# Minibinder replacements against ribosomal RNA small subunit methyltransferase E

The target is ribosomal RNA small subunit methyltransferase E from an unclassified Psychrobacter.

Target sequence: MRRFFYAINNDNIDAMPLPKLGDLPLGSHVELPDSIVHHWCRVLRANIGDQGILFDGFGGEYKVELKAISKKNATATLLTHLKDDRTAPIISKIGLVMSRGERMDYAVQKATELGVTAIQLLSSHHGEVNLKPAQIEKKLAHWQQVAIAACEQCGLNRPPSDTCPTIYQ

Starting minibinder: MERVFFLVKPYSLSKKNYEKLLEKAKEIAKKEAKSEEDYDILLVLAFFKLIKKFGYSPYPIPESEVDEFLKEN

Backbone model:
Amino acid sequence: MRRFFYAINNDNIDAMPLPKLGDLPLGSHVELPDSIVHHWCRVLRANIGDQGILFDGFGGEYKVELKAISKKNATATLLTHLKDDRTAPIISKIGLVMSRGERMDYAVQKATELGVTAIQLLSSHHGEVNLKPAQIEKKLAHWQQVAIAACEQCGLNRPPSDTCPTIYQ
Amino acid sequence: MERVFFLVKPYSLSKKNYEKLLEKAKEIAKKEAKSEEDYDILLVLAFFKLIKKFGYSPYPIPESEVDEFLKEN
């Protein structure tokens, strides 16, 4: 079954926040975020009745079944909650000094696959680049998507939290 | 210069045991790395393998157990 991250905090500031999947009773119909509709229904061309896995990072994963697919929207039925997060029994946090190119993507991907709880981004006074706030936000969003994709592929249900860069000393 | 830092110590590892295992992980990564990027990833992999071996215990690990491991590896 294909695995999709259910992003409760979406980018559309005009839209209502999505509820946590755990707040919904089993058998509920859930609206799928645009990213899942595009990937699952359009790219993968899934049909009504197809089953998949959703995880929202707040505990375990959910088996769902596609209920309705329209041009722009889709809903799924919440079938089962599998409570195992597959996380290590300890909290782990690593600091990564920001670097350019695919090198950073690979580090984030591998740290996520190892099940780290959090990634603290670090910058150096004499390091690579003095990034402006908007560039930092864009890179954080990108690396968070790298971590989410790693979880979707490797089967972990809690993507690590990325934190704003701290000056490396 | 180090670019990867481990910011949380497992309960089961004393500060001395933790530092010994981290130094072992650095040694492994230095031996195997072909570049600085390789070193960073190999360090994370080697150290988390050691954390999995010792740091997941619900009880504190004796220094002698880590010392014996390091003599053989």

All structures and binding effects described here are computed, not measured.

## Round 1: p.Ala33Gly, p.Tyr39Glu, p.Phe47Ala

Binder Ala33 lies in a loop, and Tyr39 and Phe47 in the second helix; none steadily touches the target. The variant is predicted to bind far worse than the starting design. No reliable bound arrangement emerges. Losing two aromatic rings and adding a flexible glycine may destabilize the binder's own fold.

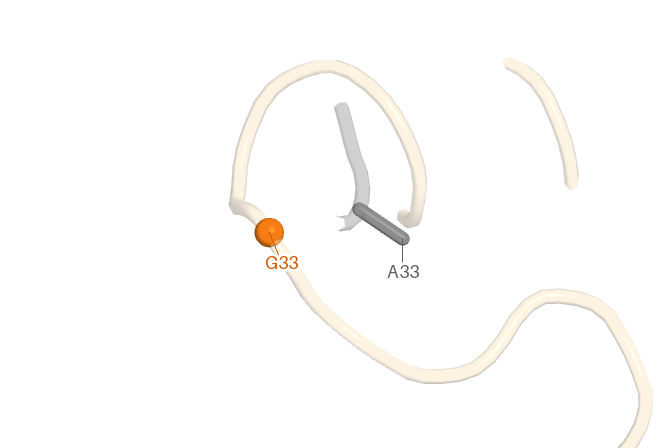
The p.Ala33Gly site, overlaid on the earlier pose, with the old side chain gray, the new orange, and no target residue (blue in close-ups) near enough to draw. The close-ups each come from a single predicted structure, whose polar contacts are dashed; the description keeps to bonds found in a majority of the models.

## Round 2: p.Phe5Tyr, p.Leu7Tyr, p.Phe48Ile

On the binder's strand, Phe5 and Leu7 form backbone hydrogen bonds with target Gly95 and Lys93. Phe5 also contacts target Leu122 and Tyr168, while the binder's helical Phe48 meets target Ser92, Leu114 and Val116. The variant ranks about level with the starting design, which remains the current lead.

Both backbone pairings survive a shift in pose. Tyr7 adds bonds to target Ser92, and Ile48 lies against target Ile94, Lys110, Ala111 and Leu114. Gains and losses may cancel.

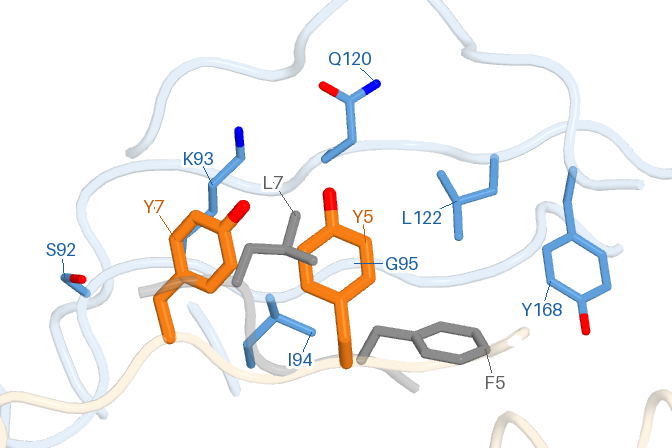
Replacements p.Phe5Tyr and p.Leu7Tyr beside target Ser92 to Gly95, Gln120, Leu122 and Tyr168.

## Round 3: p.Val4Gln, p.Leu7Phe

Binder strand residue Val4 rests on target Leu96, and Leu7 on target Lys93, Ile94, Gly95 and Gln120. Together, the replacements are predicted to impair binding severely. The complex cannot be modelled reliably. Polar glutamine may suit the leucine contact poorly; ring size at position 7 is a less convincing explanation, since Tyr7 is accommodated in round 2.

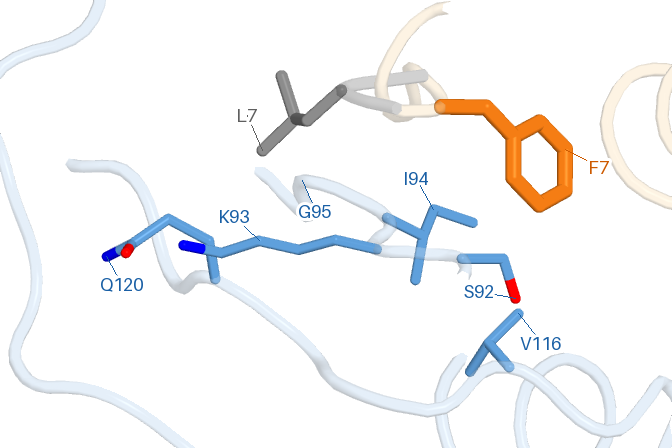
Replacement p.Leu7Phe near target Ser92 to Gly95, Val116 and Gln120.

## Round 4: p.Phe48Ile

This round isolates the replacement of binder Phe48, which spans target Ser92, Leu114 and Val116. The variant is expected to be a weaker binder than the current lead. Ile48 retains only target Leu114, and binder Val44 loses that same partner. The shorter, branched side chain probably fills this patch poorly, unless the pose adjusts as in round 2.

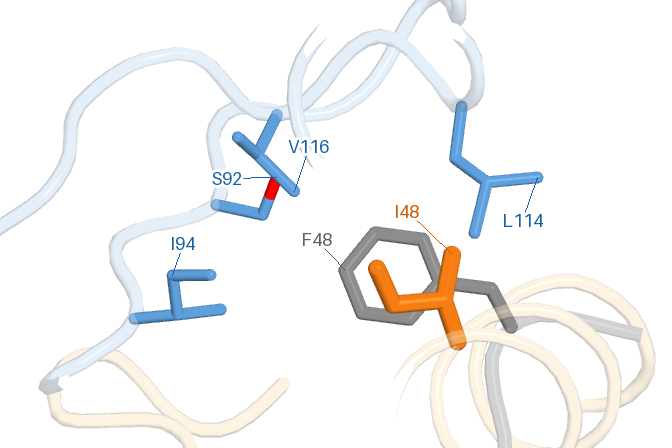
Replacement p.Phe48Ile with target Ser92, Ile94, Leu114 and Val116.

## Round 5: p.Asn17Leu

Asn17, in the binder's first helix, has no lasting target contact. Its replacement ranks far worse and yields no dependable pose. Interface contacts do not explain this, although the polar side chain may support the binder's fold.

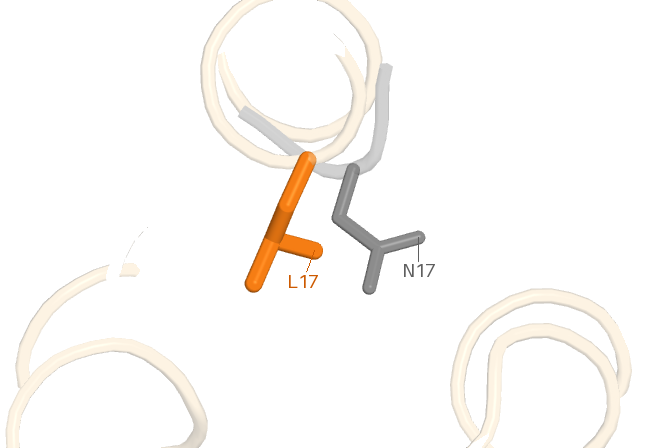
Replacement p.Asn17Leu, overlaid on the earlier pose, with no target residue close enough to show.

## Round 6: p.Pro10Ser

Binder Pro10, in the loop after the strand, leans on target Ile90. The serine variant is predicted to bind better and becomes the current lead.

Ser10 only grazes target Ile90, but the pose shifts: binder Lys9 gains a backbone hydrogen bond with target Ile91, and binder Asp38 reaches target Arg103. Removing proline's rigid ring plausibly lets the backbone pairing extend.

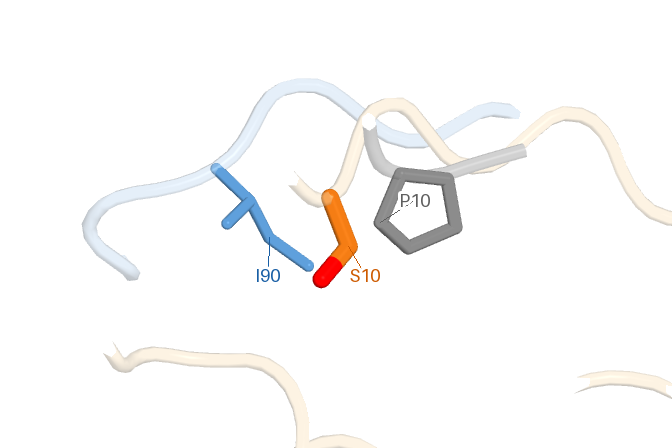
Replacement p.Pro10Ser next to target Ile90.

## Round 7: p.Phe5Trp, p.Lys9Asn

Binder Phe5 now covers target Ile94, Gly95, Gln120 and Leu122, while Lys9 pairs with the backbone of target Ile91. The double replacement is superior by the score and is carried forward.

Both positions keep their backbone bonds. Trp5 trades target Leu122 for Lys93, and binder Leu45 gains target Tyr106. The broad indole may better cover the space above target Gly95, which has no side chain, but neither replacement is tested alone.

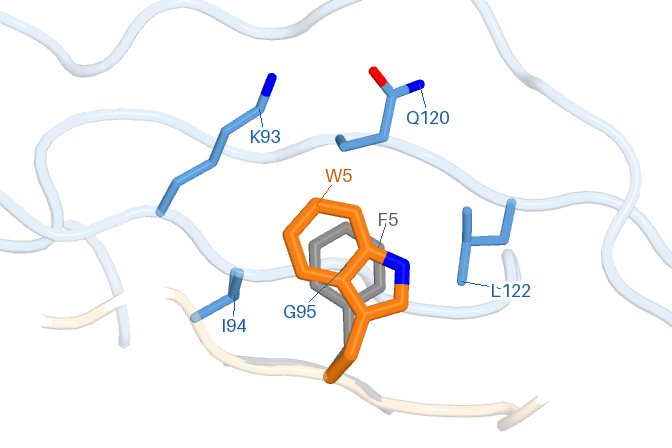
Replacement p.Phe5Trp with target Lys93, Ile94, Gly95, Gln120 and Leu122.

## Round 8: p.Trp5Arg, p.Asp40Leu, p.Gly55Val

Binder Trp5 lies across target Lys93 to Gly95 and Gln120. The binder's helical Asp40 and loop Gly55 merely brush target Leu96 and Ile90, respectively. This variant is expected to be a much weaker binder, and its placement is unresolved. Arginine could be repelled by target Lys93, or valine could strain a loop that relies on glycine's flexibility.

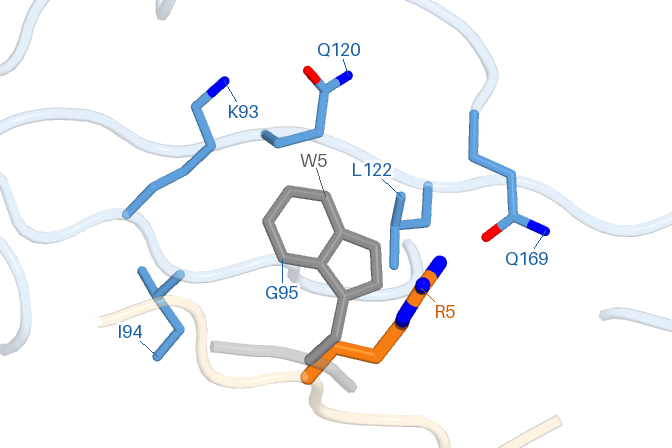
Replacement p.Trp5Arg near target Lys93 to Gly95, Gln120, Leu122 and Gln169.

## Round 9: p.Glu37Asp, p.Ile41Thr

In the binder's second helix, Glu37 touches target Ser99, and Ile41 sits against Arg103, Tyr106 and Ala107 of a target helix. The pair is inferior by the score. Asp37 keeps target Ser99 and adds Arg103, whereas Thr41 loses Arg103. Smaller, more polar threonine may cover the helix less well, though the two effects are not separated.

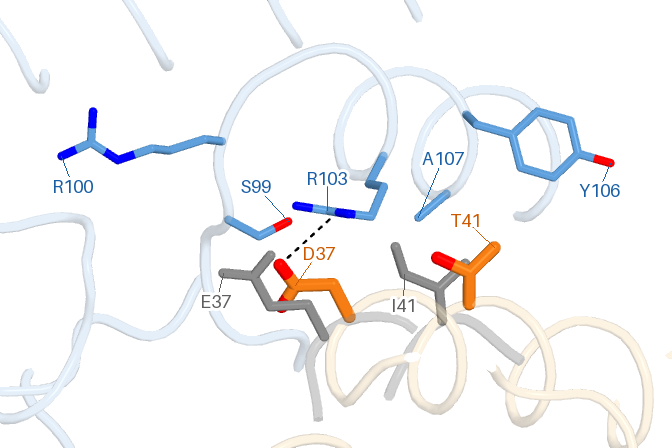
Replacements p.Ile41Thr and p.Glu37Asp with target Ser99, Arg100, Arg103, Tyr106 and Ala107.

## Round 10: p.Leu42Phe

Leu42, on the same binder helix, makes no regular target contact. Predicted binding is essentially unchanged, and the current lead stands. Phe42 also stays clear of the target, which probably explains the tolerance.

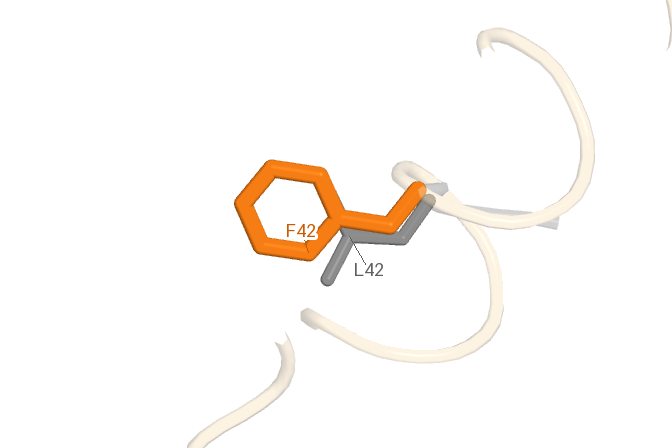
Replacement p.Leu42Phe, with no target residue within drawing distance.

## Round 11: p.Trp5Phe, p.Gly55Arg

Binder Trp5 covers the target strand around Gly95, and binder Gly55 lightly touches target Ile90. The combination is predicted to bind much worse.

Phe5 regains its former contacts and Arg55 reaches target Leu114. The pose moves, with binder Asn9 pairing with target Ile90 instead of Ile91. Because earlier leads carry Phe5, suspicion falls on losing Gly55, as in round 8, but no variant isolates it.

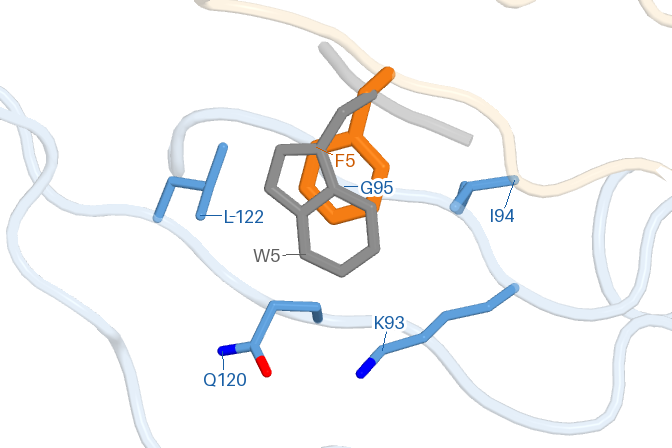
Replacement p.Trp5Phe among target Lys93 to Gly95, Gln120 and Leu122.

## Round 12: p.Met1Ile, p.Leu45Met, p.Tyr56Phe

Binder Met1 touches target Tyr168, and Leu45 meets target Tyr106 and Lys110. Tyr56, in a binder loop, rests on target Ala88, Pro89 and Ile90 and hydrogen-bonds to the backbone of target Leu114. The variant ranks far below the current lead.

Ile1 and Met45 preserve their partners, but Phe56 keeps only target Ile90. Binder Asn9 again slips from target Ile91 to Ile90. The missing tyrosine hydroxyl is a plausible, unproven cause, since it ties the binder loop to the end of the target helix.

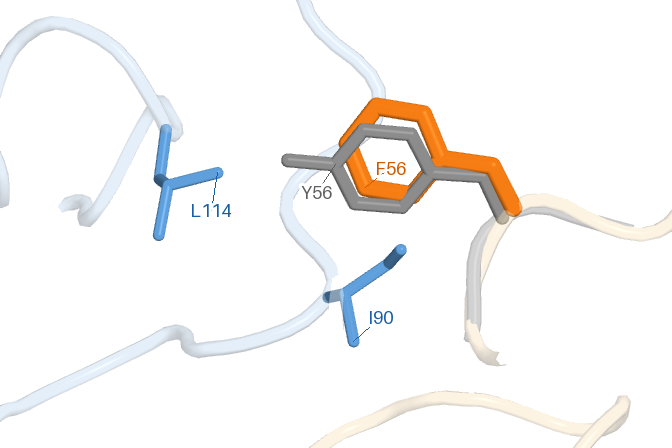
Replacement p.Tyr56Phe with target Ile90 and Leu114, the old binder overlaid on the new pose.

## Round 13: p.Lys49Leu

Lys49, in the binder's second helix, makes only glancing contact with target Leu114. The variant ranks about the same and is not retained. Leu49 sits more firmly against that leucine, but this extra hydrophobic contact apparently adds little.

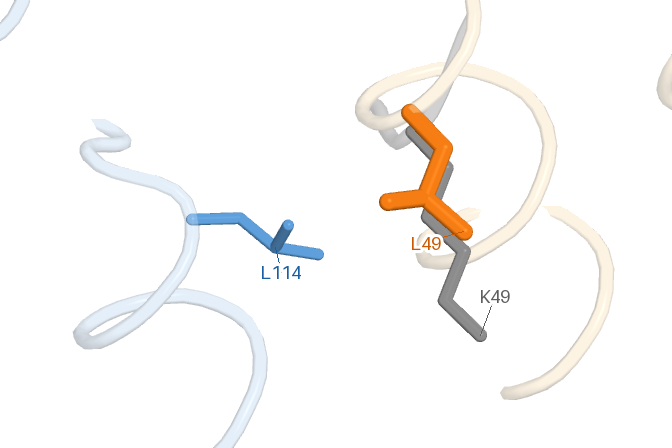
Replacement p.Lys49Leu beside target Leu114.

## Round 14: p.Met1Tyr

The binder's N-terminal Met1 lies against target Tyr168. Its replacement leaves predicted binding about the same, so the current lead stays. Tyr1 holds no persistent target contact, suggesting that this terminal interaction is dispensable.

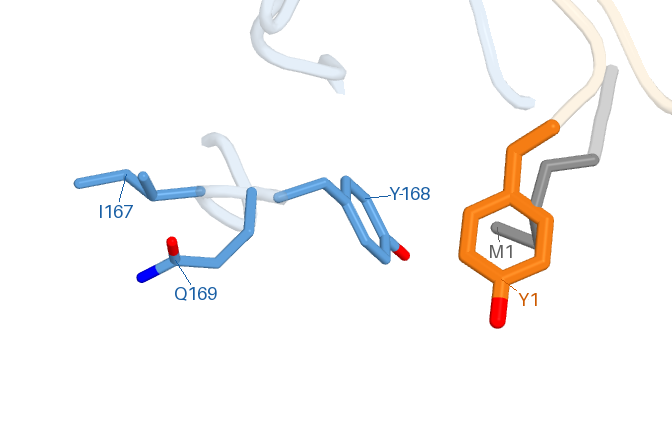
Replacement p.Met1Tyr near target Ile167, Tyr168 and Gln169.

## Round 15: p.Glu37Leu, p.Phe48Met, p.Lys49Arg

Binder Glu37 contacts target Ser99, Phe48 covers target Ser92, Ile94, Leu114 and Val116, and Lys49 skims target Leu114. This set is predicted to improve binding and becomes the current lead.

Leu37 keeps target Ser99, Met48 gives up Ser92 but retains the three hydrophobic partners, and Arg49 settles against target Leu114. Flexible, unbranched methionine may fit the patch well, but credit cannot be assigned to any one replacement.

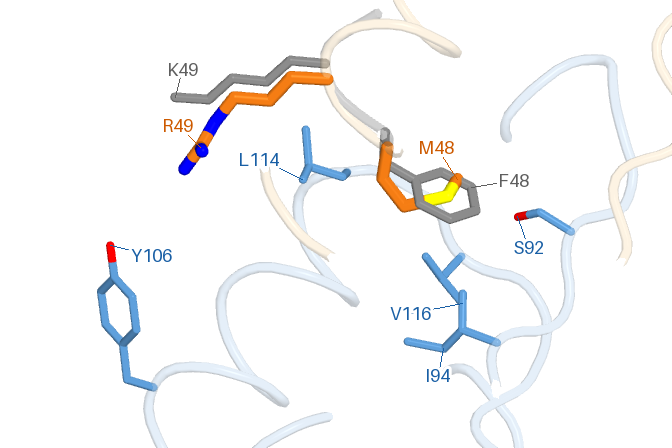
Replacements p.Phe48Met and p.Lys49Arg with target Ser92, Ile94, Tyr106, Leu114 and Val116.

## Final design and target preferences

The round 15 design is the overall best, combining p.Phe5Trp, p.Lys9Asn, p.Pro10Ser, p.Glu37Leu, p.Phe48Met and p.Lys49Arg. It is predicted to bind far better than the starting design, with a confidently modelled interface.

Final minibinder: MERVWFLVNSYSLSKKNYEKLLEKAKEIAKKEAKSELDYDILLVLAFMRLIKKFGYSPYPIPESEVDEFLKEN

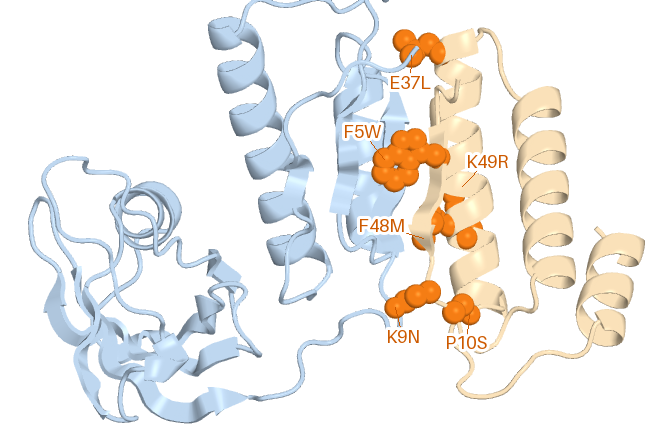
The final complex, with the target pale blue, the binder pale orange and side chains that differ from the start as orange spheres.

The predictions favor a binder that pairs its backbone along the target's strand, with binder positions 3, 5, 7 and 9 meeting target Val97, Gly95, Lys93 and Ile91. They also favor an aromatic residue at binder position 5, and serine over proline at 10.

On the binder's second helix, the favored pattern is hydrophobic: Ile41 and Leu45 against the target helix, Val44 against target Ile94, and methionine or phenylalanine at 48 reaching target Ile94, Leu114 and Val116. Binder Asp38 adds a salt bridge to target Arg103, and Tyr56 supplies a hydroxyl to the backbone of target Leu114. Binder positions 1, 42 and 49 tolerate the replacements tried.

The predictions disfavor p.Asn17Leu and, on its own, p.Phe48Ile. Evidence from combined replacements also cautions against polar residues at binder positions 4 and 41, replacing Gly55 or Tyr56, and removing aromatics that may support the binder's fold.